The starting design was a nanobody set against a plasmid stabilization system protein from Nitrosomonadales.

Target: MPVRFASSAEADLLDLWLVIAEDNLTAADTVLDSIYGTAMLIGTQPEMGRARPELAEGLRSFPTKTPYNIFYLPDSDGVIVIRVLRHARDIDAEFF

Starting nanobody: QVQLVESGGGLVQAGGSLRLSCAASGSITSLSVGGWYRQAPGKERELVAAITSRGRTAYADSVKGRFTISRDNAKNTVYLQMNSLKPEDTAVYYCNFKEFFFGRFGPGSEDYWGKGTPVTVSS

Computed backbone of the complex, before any changes:
């Protein structure tokens, strides 16, 4: 199943990498790789995430084993990752 | 393939300043990280400063307040202004660009590195 990344998600990933890299380059790479692996897993089972209709129609979220959650939508023949946000962040529909 | 050309290194007295430049010869994607790393003899290469194509910066604690990274996306060039230099800043400085797309850095994790520009800070 194809997994695509919206420009908003790519910006999130780049920003989180840089924040972590300021303290620990190896940790930054590890977090990014873990999130990428989870995104690929979502591509194999697109309905495994929790439905989040209160945020946007069709939106699902899935926690990674890092402090970050993946937010994604169905796409024509796969999924598109919309945002990657810290799980403790207060989130509303304007993020989507 | 992208080639990186560093310039601006040299010998400087403690307390002095240098400005490093790193120009990329090829196209760089709209999302990227340009950075400066340094390696002193017998030590591992360490991050000095990094700047994203969107302008977000990061600095090693040892250089905060003394060094400023900037970039000119139109010229594919990153700059490192190094002020209040100390003998401990003596190293070979390498510039690096990491292209970001498809949820990660580079297809197959490719990085581009310069040849390095030596900086010597005398006491």
């Amino acid at each position: 199943m194809p997994v695509r990344f919206a420009s908003s998600a790519e910006a999130d990933l780049l920003d989180l990498w840089l924040v972590i890299a300021e303290d620990n380059l190896t940790a930054a790479d590890t977090v990014l790789d873990s999130i990428y692996g989870t995104a690929m897993l979502i591509g194999t089972q697109p309905e495994m995430g929790r439905a989040r209709p209160e945020l946007a129609e069709g939106l699902r979220s899935f926690p990674t084993k890092t402090p970050y959650n993946i937010f994604y939508l169905p796409d024509s023949d796969g999924v598109i990752v919309i945002r990657v946000l810290r799980h403790a962040r207060d989130i509303d529909a304007e993020f989507f | 393939q992208v080639q990186l050309v560093e310039s601006g290194g040299g010998l400087v007295q403690a307390g002095g300043s240098l400005r490093l430049s790193c120009a990329a010869s090829g196209s760089i994607t709209s999302l990227s990280v340009g950075g400066w790393y340094r390696q002193a003899p017998g030590k591992e290469r360490e991050l000095v400063a990094a700047i994203t194509s969107r302008g977000r910066t990061a600095y090693a604690d040892s250089v905060k307040g003394r060094f400023t990274i900037s970039r000119d996306n139109a010229k594919n060039t990153v700059y490192l202004q190094m002020n209040s230099l100390k003998p401990e800043d003596t190293a070979v400085y390498y510039c690096n660009f990491k292209e970001f797309f498809f949820g990660r850095f580079g297809p197959g994790s490719e990085d581009y590195w310069g040849k390095g520009t030596p900086v010597t800070v005398s006491s």

Residues are numbered sequentially along each chain, not by an antibody scheme. All structures and binding outcomes here were predicted by computer, not measured.

The binder lay across a helical face of the target. Its V33, F100 and F105 covered a hydrophobic patch around target L14, W17 and L32, while CDR2 rested on target L18. At the edges, binder R56 and K64 formed salt bridges with target D15 and E22, respectively.

Once K98R and P107L were made, the binder was predicted to grip the target more tightly. R98 kept the lysine's packing on target W17 and added a salt bridge to D29, while L107 packed on target L32 and Y36, where proline had made no steady contact. The pose also shifted, with binder R54 gaining a salt bridge to target D12, so neither substitution could take sole credit. This became the working design.

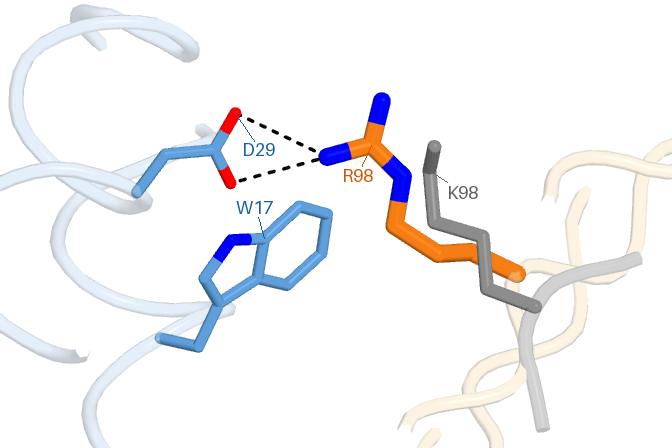
K98R beside target W17 and D29, with the old side chain gray, the new one orange and target residues blue. Throughout, dashed lines are the polar contacts of just the one model drawn; only those that persist from model to model count as bonds in the text.

The design carrying L31W and R54N underperformed the working design in predicted binding. Tryptophan lost the leucine's packing on target E10 and L14. Neutral asparagine gave up the arginine's salt bridges to target D12 and D15, a plausible cost beside two acids.

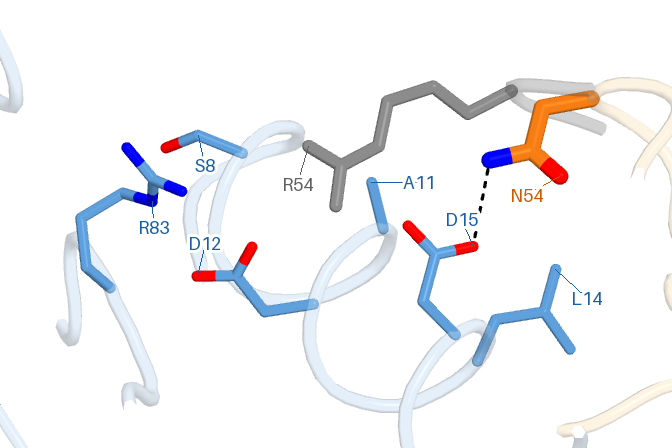
R54N with target A11, D12, D15 and R83.

S30W and R98M, when placed in the working design, shifted predicted binding sharply downward. W30 packed on target S7, E10 and A11, where serine had only grazed L14. M98 still lay against target W17 but could not pair with D29, suggesting that the charge mattered more than the added packing.

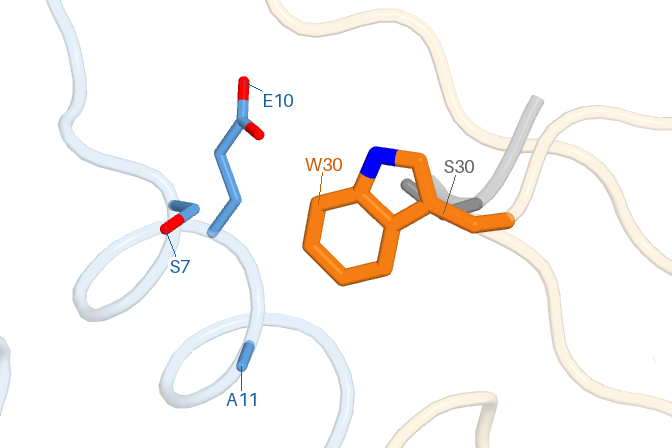
S30W with target S7, E10 and A11.

For R54L with R98I, the computed call was that binding was far down. The new side chains kept their packing on target A11 and W17, respectively, but the salt bridges to D12, D15 and D29 disappeared. Hydrophobic contact alone apparently could not replace the two arginines.

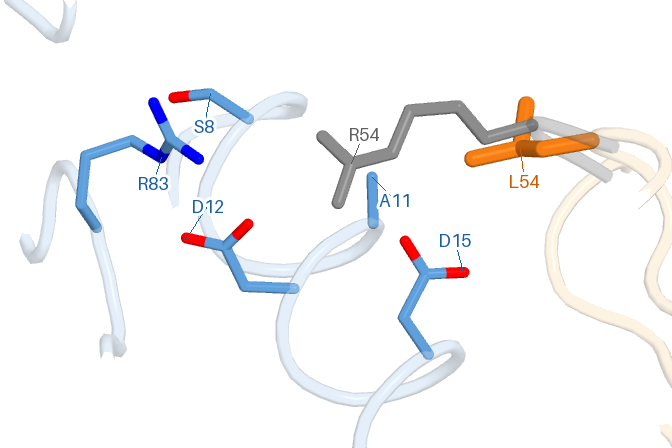
R54L with target A11, D12, D15 and R83.

With T57I and G103V, the modelled grip was much looser. Position 57 still only brushed target L18, and position 103 kept its backbone hydrogen bond to target Y36. Those contacts did not explain the drop, although binder R54 lost target D12, and a branched residue may have strained the loop at the former glycine.

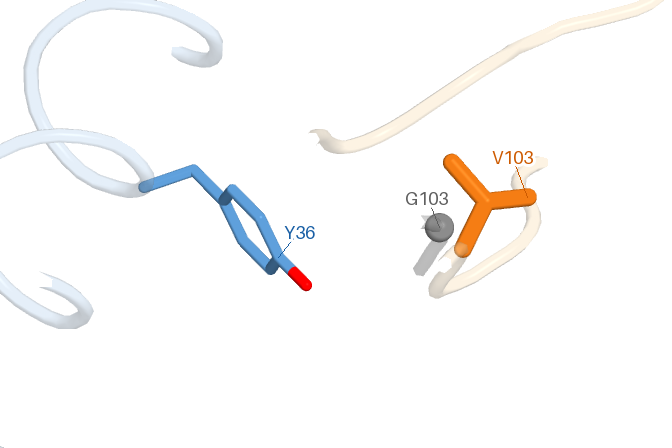
G103V beside target Y36.

A design with T52S and R56S roughly matched the working design in predicted binding. S52 kept its packing on target L14 but lost L18 and the hydrogen bond to D15, which S56 now supplied. Binder R54 also lost both salt bridges, so these were not always decisive. Neither substitution was kept.

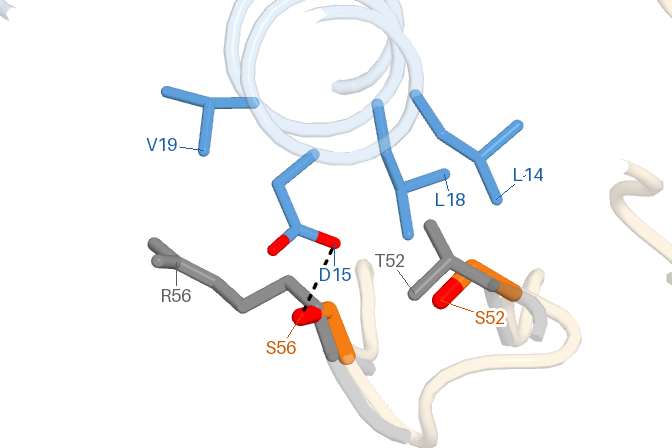
T52S and R56S with target L14, D15, L18 and V19.

Introducing S32N and R104P shifted predicted binding favorably, and both entered the working design. Binder N32 grazed target L14 as serine had, and P104 lightly touched target M40 as well as Y36. Proline may have steadied CDR3, but the contacts offered little explanation.

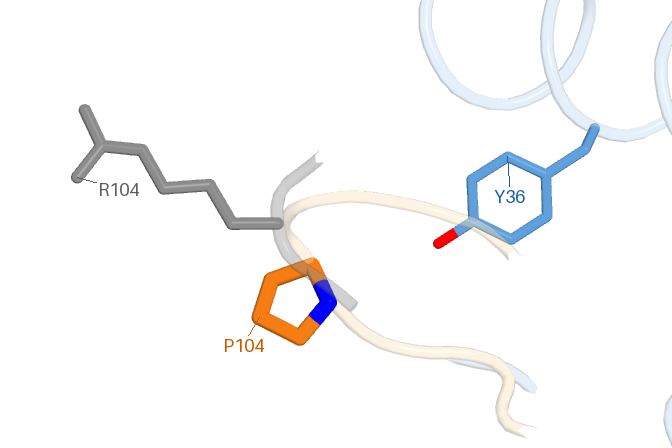
R104P near target Y36, with the old binder laid onto the new pose.

The prediction for R98N with F100M was a steep fall in binding. N98 lost the salt bridge to target D29 and scarcely reached W17. M100 retained the phenylalanine's partners, target L14, W17 and L32, though a flexible chain may have filled that patch less well than a ring.

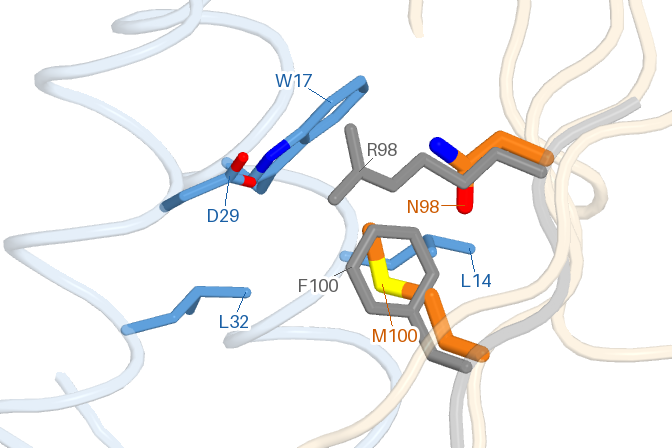
F100M and R98N with target L14, W17, D29 and L32.

Once R54L and F100S were made, the binder was expected to hold the target far more loosely. Neither new residue kept a steady contact, which removed both the salt bridges to target D12 and D15 and the aromatic cover over L14, W17 and L32. New packing of binder F101 on target L32 apparently did not compensate.

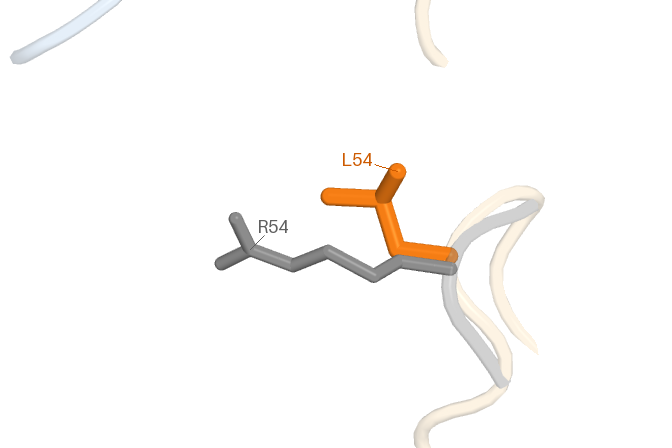
R54L, with the old binder laid onto the new pose and no target residue close enough to draw.

The design bearing F102V and G103I fell far short of the working design in modelled binding. F102 had spanned target E10, L13, L14 and Y36, whereas the smaller valine reached only Y36. I103 lost the glycine's backbone hydrogen bond to that tyrosine.

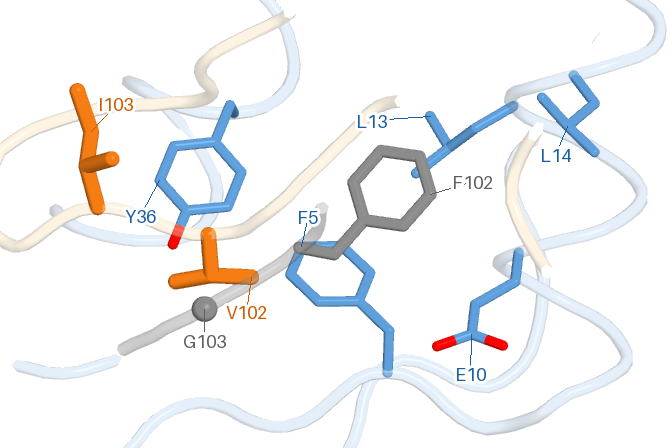
F102V and G103I with target E10, L13, L14 and Y36.

V33Y and A58S together moved predicted binding strongly downward. Binder V33 had packed on target L14, W17 and L18, but tyrosine kept only W17, perhaps because the ring was too large for the space. S58 added a hydrogen bond to target E22 without rescuing the design.

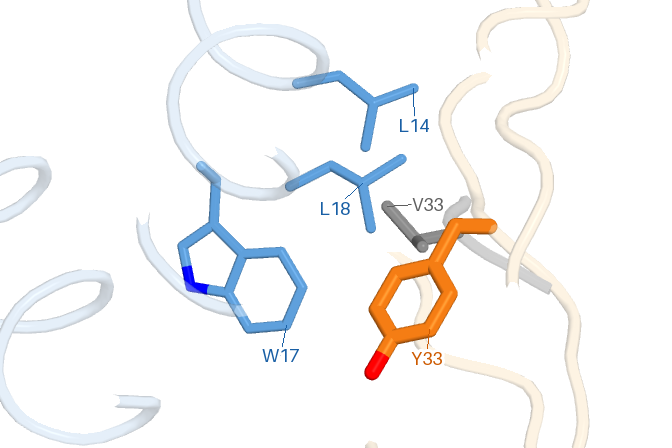
V33Y with target L14, W17 and L18.

For V33L with R54S, computed binding was far down. Like tyrosine, leucine at binder position 33 contacted only target W17, again suggesting a site sized for valine. S54 lost target A11, D12 and D15, so the cost could have come from either substitution.

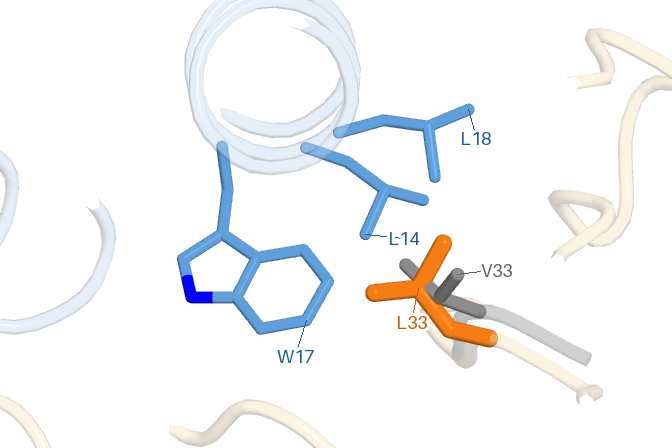
V33L with target L14, W17 and L18.

With T52V and P104F, the predicted grip loosened. Valine preserved the threonine's packing on target L14 and L18 but lacked the hydroxyl to bond with D15. F104 touched target Y36 and M40 as faintly as proline had, while giving up any backbone restraint the proline provided.

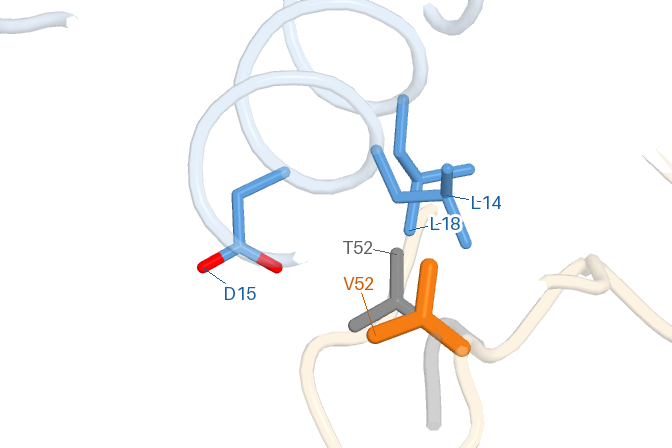
T52V with target L14, D15 and L18.

The design carrying Y59L and G106T outperformed the working design in predicted binding and replaced it. The positions kept their backbone hydrogen bonds to target E22 and Y36, respectively, so the gain may have been indirect. Binder K64 regained its salt bridge to target E22, F105 gained a backbone hydrogen bond to target Y36, and F102 traded that tyrosine for target L32.

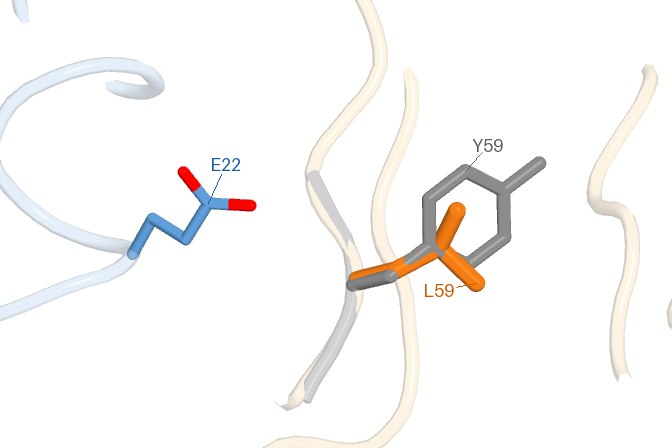
Y59L beside target E22.

F100M and F102Y, placed in this working design, lowered predicted binding greatly. M100 lost target L14, while Y102 kept target F5, E10 and L13 but lost L14 and L32. The added hydroxyl may have suited these largely nonpolar surroundings poorly.

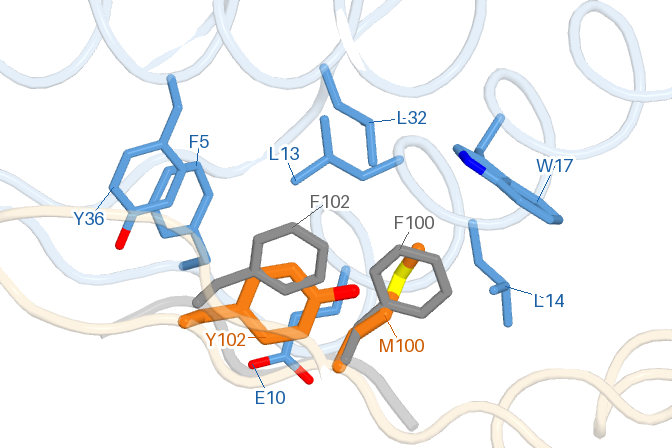
F102Y and F100M with target F5, E10, L13, L14, W17 and L32.

The computed call for G103T with F105W was much weaker binding. T103 preserved the backbone hydrogen bond to target Y36, but W105 lost its own and only skimmed that residue. Threonine, like valine and isoleucine, branches close to the backbone and may have fitted the glycine's position badly.

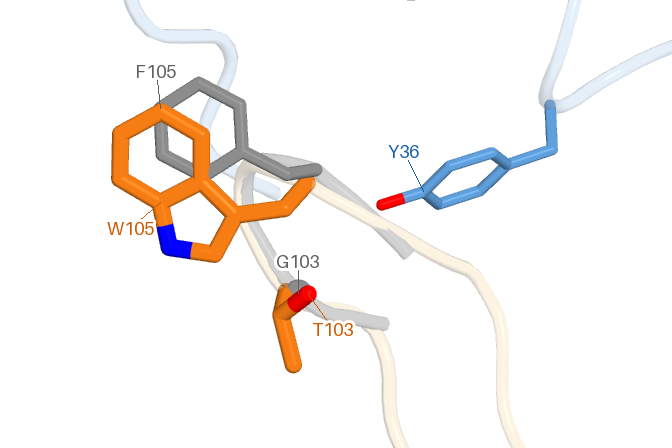
G103T and F105W beside target Y36.

Once R98H and T106S were made, the binder was predicted to grip less tightly. Histidine, shorter than arginine and usually uncharged, packed on target W17 without bridging to D29. S106 lost the threonine's backbone hydrogen bond to target Y36.

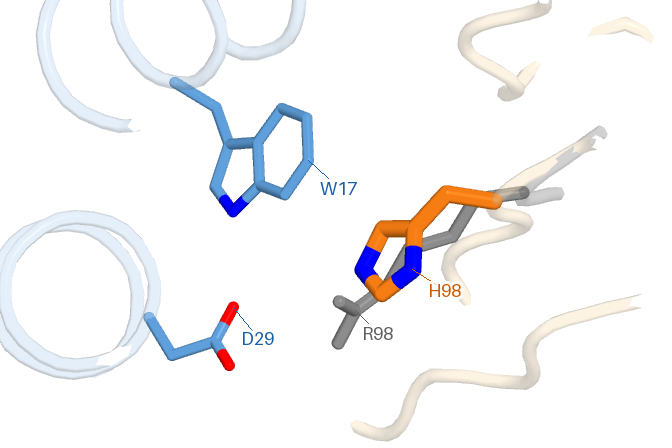
R98H with target W17 and D29.

The design with L31V, T52G and R56K surpassed the working design in modelled binding, and all three were kept. V31 still packed on target E10 and L14, and K56 stayed against target D15 while exchanging V19 for L18. G52 gave up the threonine's packing and its hydrogen bond to target D15, showing that bond to be dispensable. Smaller side chains may have eased the fit, but the contacts did not establish why.

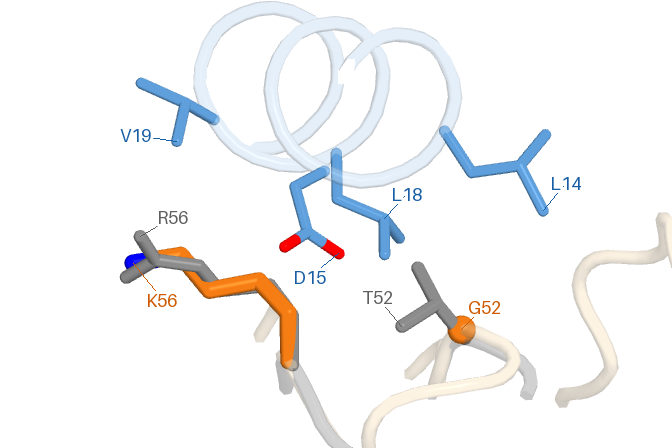
R56K and T52G with target L14, D15, L18 and V19.

That design was the best overall, with a confidently modelled interface and far better predicted binding than the start. It carried L31V, S32N, T52G, R56K, Y59L, K98R, R104P, G106T and P107L.

Final nanobody: QVQLVESGGGLVQAGGSLRLSCAASGSITSVNVGGWYRQAPGKERELVAAIGSRGKTALADSVKGRFTISRDNAKNTVYLQMNSLKPEDTAVYYCNFREFFFGPFTLGSEDYWGKGTPVTVSS

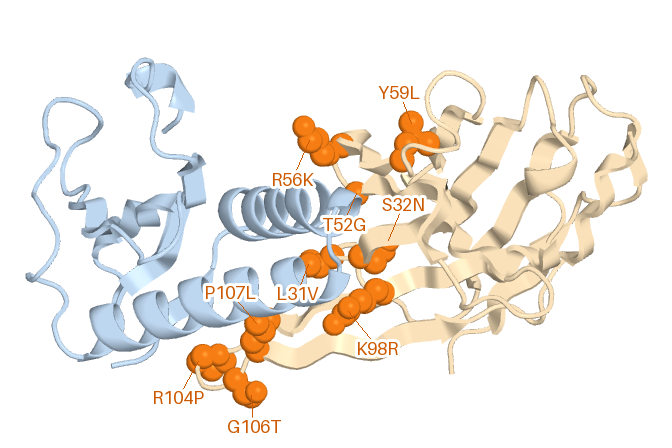
The final complex, with the target pale blue, the binder pale orange and side chains that differ from the start as orange spheres.

The predictions favored a hydrophobic center flanked by positive charges, though substitutions always came in groups and individual roles remain inferences. In the center, the binder did best with a compact V33 against target L14, W17 and L18, F100 over target L14, W17 and L32, and F102 against target F5, E10, L13 and L32. Binder L107 extended that cover to target D33 and Y36, and framework Y37 and L47 packed on target L25.

Around it, the predictions favored binder R98 for target D29, R54 for target D12 and D15 despite nearby target R83, and K64 for target E22. Target Y36 was held by backbone hydrogen bonds from binder G103, F105 and T106. Binder positions 52 and 56 were more tolerant and accepted smaller residues. The substitutions to avoid, on these predictions, were those that removed the arginine at binder 98, enlarged V33, replaced F100 or F102, or put a branched side chain at G103; replacing R54 also appeared only in designs predicted to bind more weakly.